The starting design is a 115-residue nanobody set against a largely helical face of a DNA alkylation repair protein from Bacillota. Every complex here is a computer model, and every binding outcome is predicted from those models, not measured.

The target sequence: MDKYNKMRILFEQYSNSEKAREMSKYMRNMFKFYGIPTPIRKSLYKDFLKEEKQSKQVDWNFLNQCFQDEHREFQYLVYDYLIKLNKFLSYEDISKIENYIRNKQWWDTIDFFDQELEPLG

The starting nanobody: QVQLQESGGGLVQAGGSLRLSCAASGSISGATLMTWYRQAPGKQREWVATMDKDGNKYYASSVEGRFTLSRDNAKNTVYLQMNSLKPEDTAVYYCNLVLGFDIYWGQGTQVTVSS

Numbering is sequential along each chain and follows no antibody scheme. The nanobody's L33 and T35 in CDR1 and N96 and V98 in CDR3 gather around target Y14. Also in CDR3, F101 lies against target K6, M7 and F48. CDR2 covers target P39 and I40 and forms a salt bridge to target D47, while framework Y37 hydrogen-bonds to the backbone of target Q13. Mutations are always in the nanobody, and each mutant is compared with its parent, the best design so far.

The first mutant is D52N+F101D. D52 in CDR2 only grazes target S43, while F101 has its ring among target K6, M7 and F48. The pair is inferior by the score, and the model cannot place it reliably. Swapping an aromatic ring for a short acid probably leaves a charge in greasy surroundings.

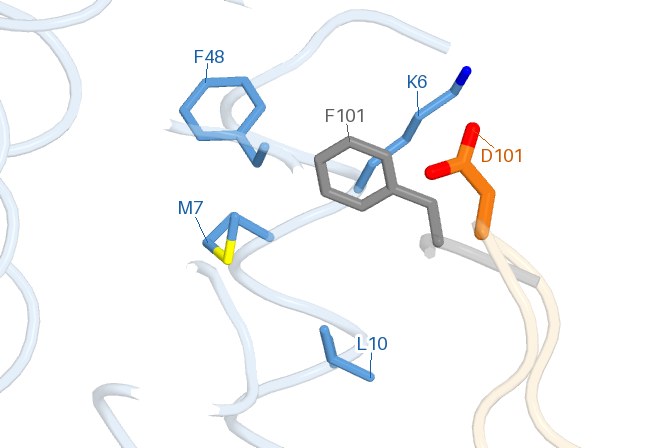
F101D beside target K6, M7, L10 and F48, with the old side chain gray, the new one orange and target residues blue. Throughout, dashed lines are the polar contacts of just the one model drawn; only those that persist from model to model count as bonds in the text.

Y58S+F101Q replaces two rings: Y58 in CDR2, which rests on target P39 and I40, and F101 again. The change is predicted to impair binding, and no dependable pose emerges. Glutamine is neutral, so lost packing at either site is a likelier cause than charge.

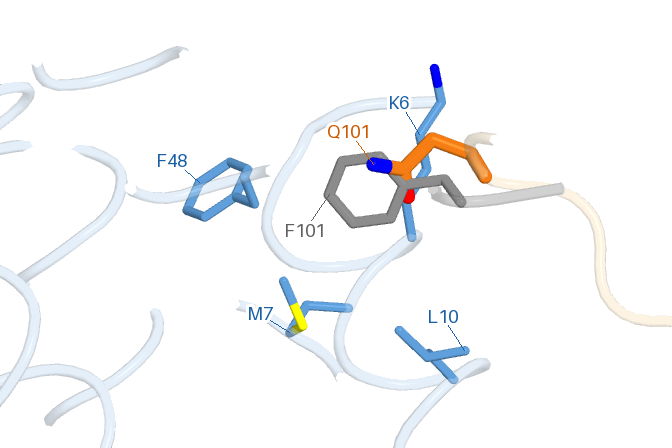
F101Q with target K6, M7, L10 and F48.

In CDR1, T32H+T35A changes one threonine that touches target L44 and another that hydrogen-bonds to target Y14. By the score, this mutant is inferior. Its placement is uncertain, but histidine may be too bulky, and alanine has no hydroxyl to offer.

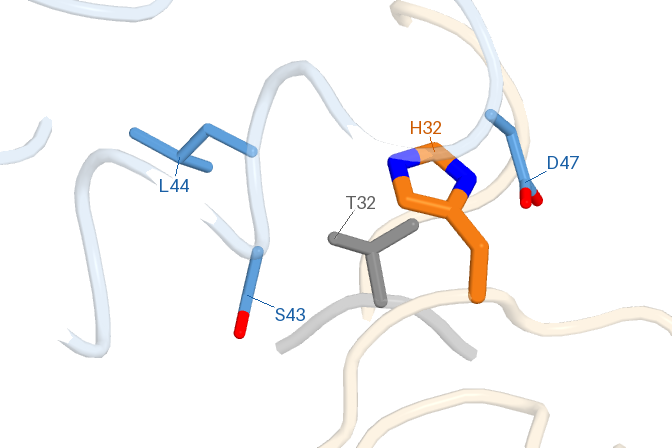
T32H near target S43, L44 and D47.

Y58G+N96D removes the ring over target P39 and I40 and turns the amide that hydrogen-bonds to target Y14 into an acid. Predicted binding is impaired, with no trustworthy contacts to inspect. Lost packing and the cost of partly burying a charge are both plausible reasons.

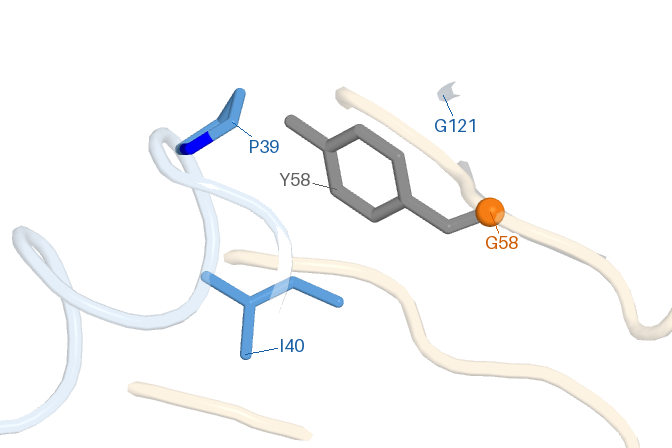
Y58G laid onto the parent's pose, with target P39, I40 and G121.

L33Y+K53R enlarges the leucine lying against target Y14, S43 and L44 and exchanges the lysine paired with target D47. The result is inferior by the score and has no settled pose. Since arginine keeps the charge, crowding by tyrosine is a reasonable suspect.

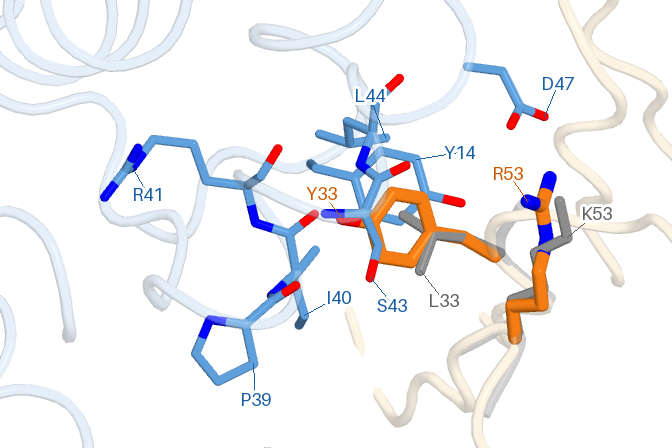
L33Y+K53R laid onto the parent's pose, with target residues including Y14, S43, L44 and D47.

T32S+I103V takes one carbon each from T32, on target L44, and CDR3's I103, on target L10 and Q13. This is predicted to improve binding, and the mutant becomes the parent. S32 just brushes target S43, V103 keeps target Q13, and the nanobody's T35 stops packing against target Y14. These contacts do not explain the gain, though smaller side chains may ease the fit.

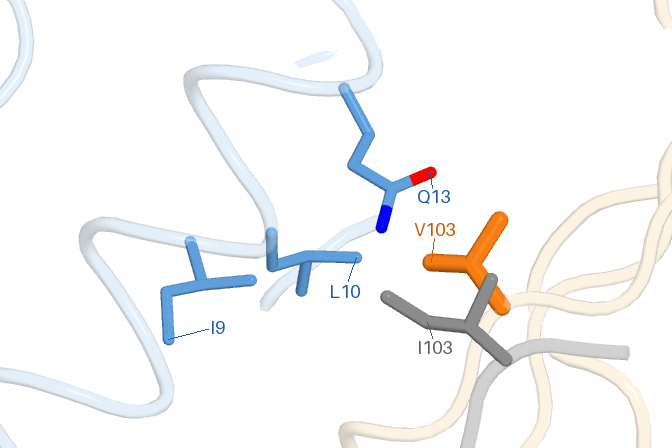
I103V next to target I9, L10 and Q13.

F101E+V103T makes two CDR3 positions polar: the ring on target K6, M7 and F48, and the valine on target Q13. It is far inferior to the new parent by the score. No reliable complex is found, perhaps because glutamate cannot replace the ring's hydrophobic packing.

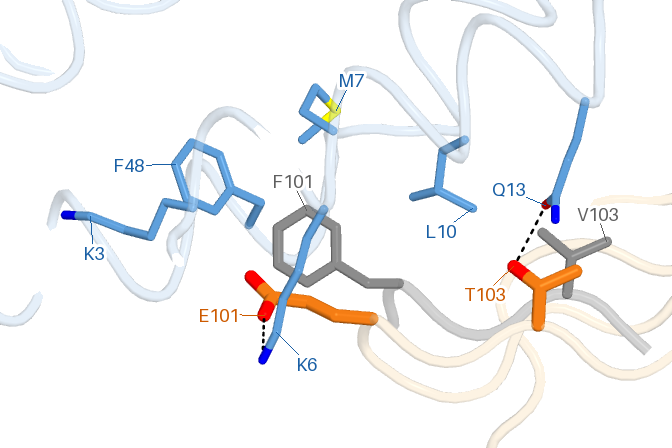
F101E+V103T with target K3, K6, M7, L10, Q13 and F48.

T50Y+F101E combines the same ring replacement with a tyrosine at CDR2's T50, which now scarcely reaches target I40. Predicted binding is greatly impaired, and the pose is unresolved. Nearby target lysines apparently do not compensate the acid, although the bulky tyrosine could also be responsible.

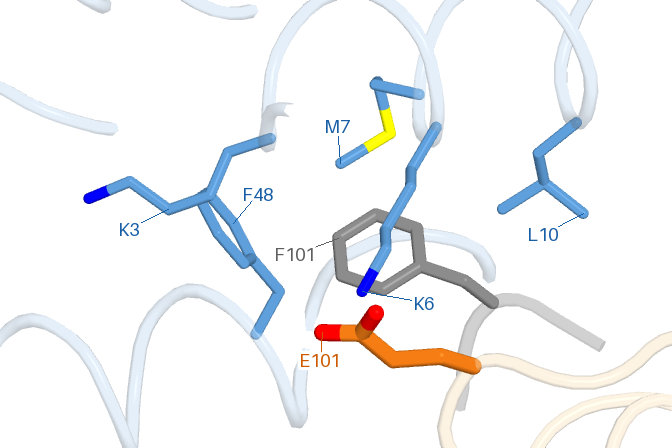
F101E laid onto the parent's pose, with target K3, K6, M7, L10 and F48.

D54R+V98I alters a CDR2 aspartate that forms a salt bridge with target K46 and the valine resting on target L10 and Y14. By the score it is far inferior, with no convincing placement. Arginine may repel the lysine, and isoleucine may overfill the valine's space.

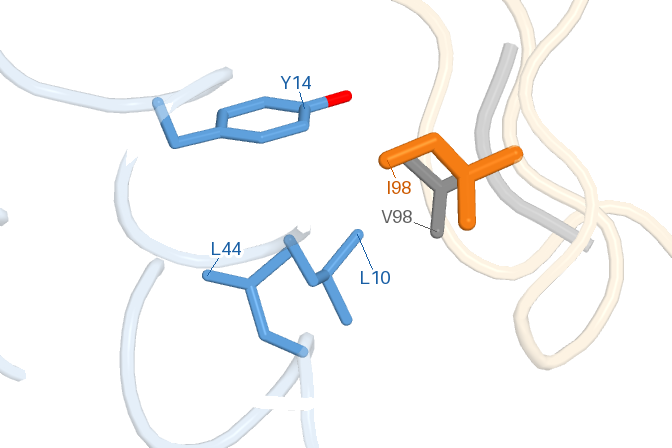
V98I among target L10, Y14 and L44.

V98L+V103H enlarges both valines, the first on target L10 and Y14, the second on target Q13. The pair is predicted to impair binding severely. Its contacts cannot be assigned with confidence, but the result suggests that CDR3 has little spare room against this helix.

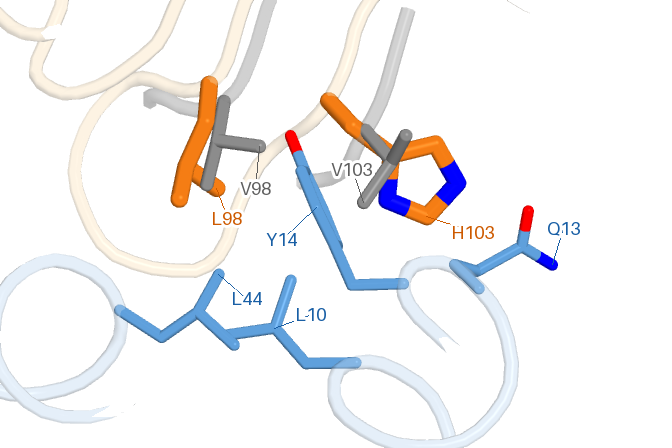
V98L+V103H with target L10, Q13, Y14 and L44.

G30D+T50R adds charges at two glancing contacts, CDR1's G30 by target D47 and T50 by target I40. This mutant is far inferior by the score and lacks a clear pose. An acid beside another acid, or a long cation beside isoleucine, could each be costly.

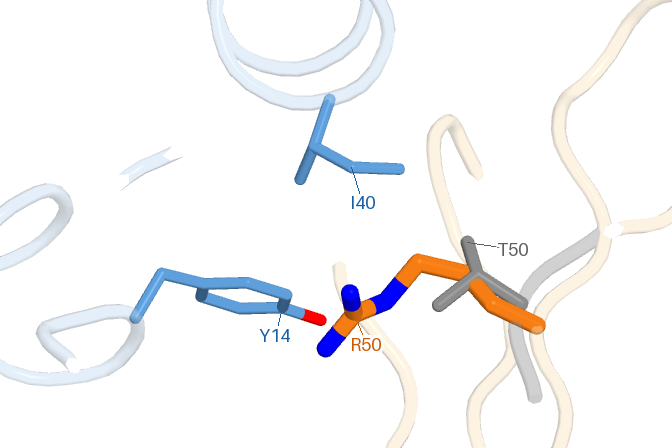
T50R near target Y14 and I40.

Y58K+F101Y replaces the ring on target P39 with lysine and adds a hydroxyl to the ring on target K6, M7 and F48. Modeled binding is sharply impaired, and the arrangement is uncertain. The hydroxyl may suit that nonpolar patch poorly, but losing Y58 could be enough by itself.

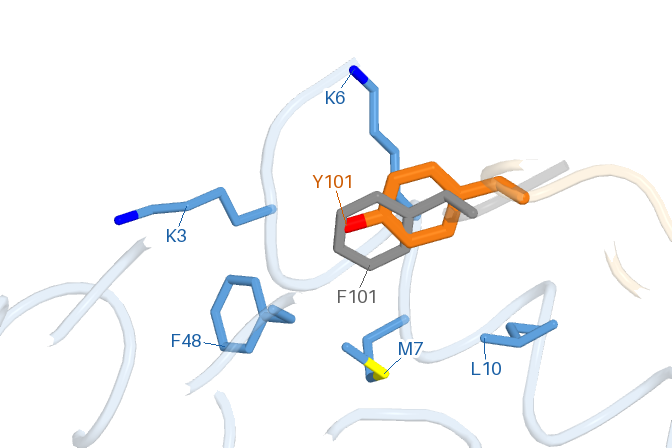
F101Y beside target K3, K6, M7, L10 and F48.

D52L+K53R changes CDR2 neighbors: D52 skims target S43, and K53 lies against target D47 in a salt bridge. The mutant is superior by the score, and both mutations are carried forward. L52 packs against target P39 and R53 keeps the bridge. Elsewhere, the nanobody's T35 regains its packing on target Y14, while its L33 loses target S43 and its D54 loses target K46. The new hydrophobic contact probably helps, though leucine is never tested alone.

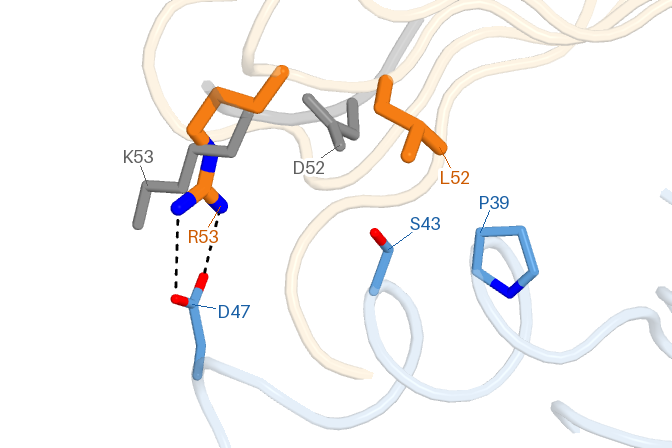
D52L+K53R with target P39, S43 and D47.

L33E+N96G replaces the leucine on target Y14 and L44 and the asparagine that hydrogen-bonds to the same tyrosine. It is predicted to impair binding greatly, and the model offers no firm pose. Stripping both packing and a hydrogen bond from target Y14 is a likely cause.

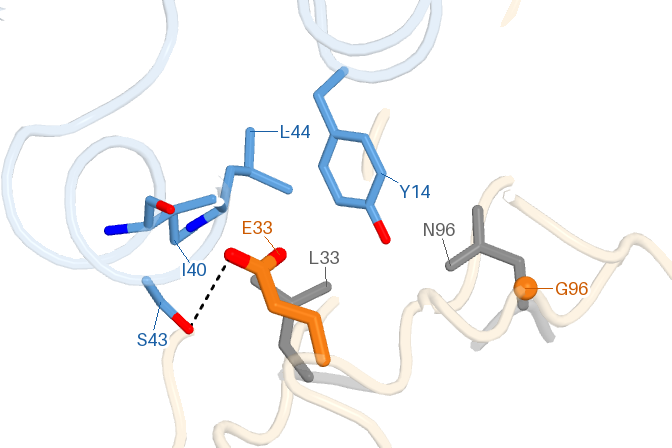
L33E+N96G with target Y14, I40, S43 and L44.

L52V+F101G shortens the leucine on target P39 and deletes the side chain on target K6, M7 and F48. The score rates it far inferior, and its position is undetermined. Glycine presumably leaves the ring's patch uncovered and may loosen CDR3.

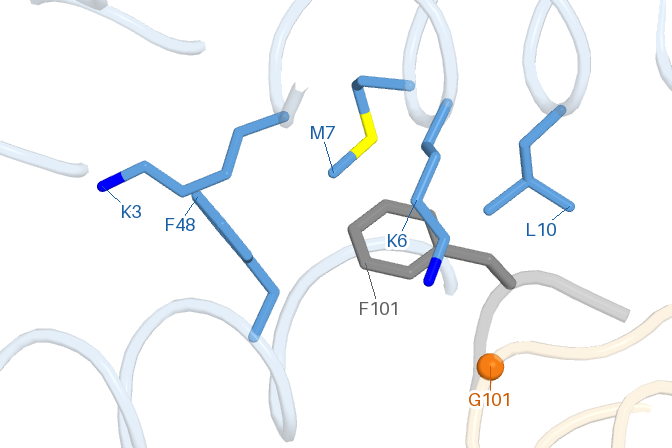
F101G with target K3, K6, M7, L10 and F48.

G30R+V98A puts arginine at the glycine grazing target D47 and trims the valine that now touches target L10, Y14 and L44. This is predicted to improve binding greatly, making it the parent. R30 still only grazes target D47, and A98 keeps just target Y14. The nanobody's F101 gains target L10 and its V103 gains target Y14, while its T35 loses both packing and hydrogen bond to that tyrosine. Alanine may let CDR3 settle closer, and arginine may add some electrostatic attraction, but their shares cannot be separated.

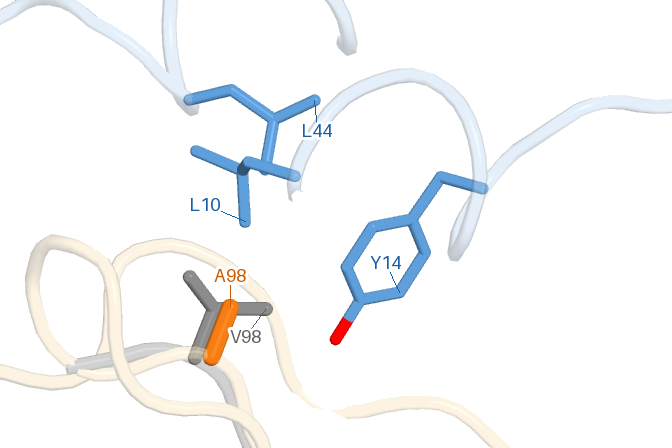
V98A among target L10, Y14 and L44.

R53M+Y58H changes the arginine bridged to target D47 and the tyrosine now spanning target P39 and L120. It is far inferior by the score. M53 merely brushes target S43 and D47, H58 retains only target P39, and the nanobody's L52 loses its packing against target S43. The missing salt bridge and the smaller ring may both contribute.

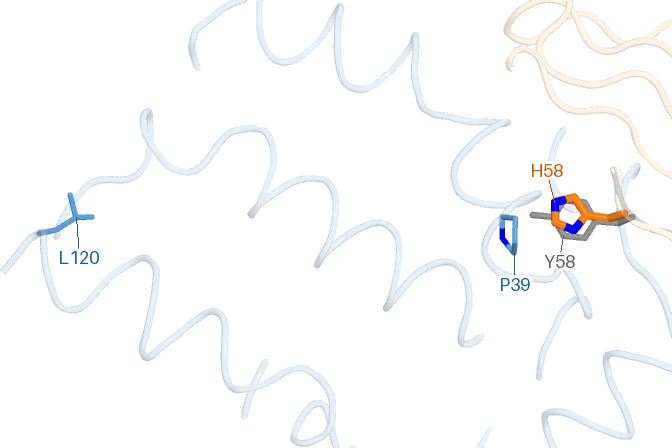
Y58H beside target P39 and L120.

R30K+T35R changes two light CDR1 contacts, R30 with target D47 and T35 with target Y14. The pair is predicted to impair binding. R35 packs against target Y14, but the nanobody's T50 and L52 both lose their packing on target I40. The long arginine may gain its contact by nudging CDR2 away.

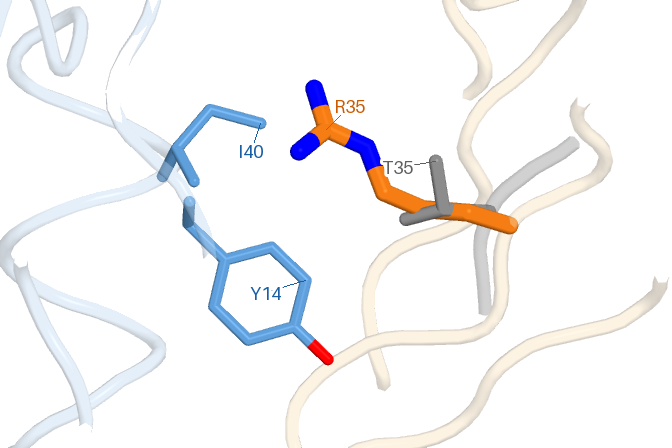
T35R near target Y14 and I40.

The best design overall carries G30R+T32S+D52L+K53R+V98A+I103V. It is far superior to the start by the score, and its interface is modeled with confidence.

Its sequence: QVQLQESGGGLVQAGGSLRLSCAASGSISRASLMTWYRQAPGKQREWVATMLRDGNKYYASSVEGRFTLSRDNAKNTVYLQMNSLKPEDTAVYYCNLALGFDVYWGQGTQVTVSS

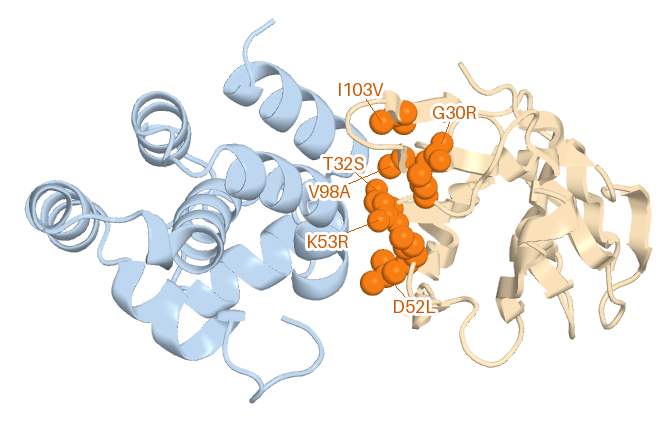
The whole final complex, with the target pale blue, the nanobody pale orange and side chains that differ from the start as orange spheres.

Because the mutations came in pairs, the preferences of single positions are inferences. The predictions favor phenylalanine at binder position 101, covering target K6, M7, L10 and F48, with compact CDR3 neighbors: alanine at 98 and valine at 103. Around target Y14, they favor the binder's L33 for packing and N96 for a hydrogen bond, whereas the bond from its T35 appears dispensable. In CDR2, they favor a small T50 on target I40, a hydrophobic L52 across target P39, I40 and S43, Y58 on target P39 and L120, and a positive residue at 53 facing target D47. In CDR1, the favored design has arginine at 30 and a small serine at 32, whose backbone hydrogen-bonds to target S43.

The predictions disfavor replacing the binder's rings at 58 and 101, adding bulk at 32, 33, 35, 50, 98 or 103, and putting charge into the hydrophobic contacts. Overall they favor a close nonpolar fit with a salt bridge at its edge, even where that calls for a smaller side chain with fewer contacts of its own.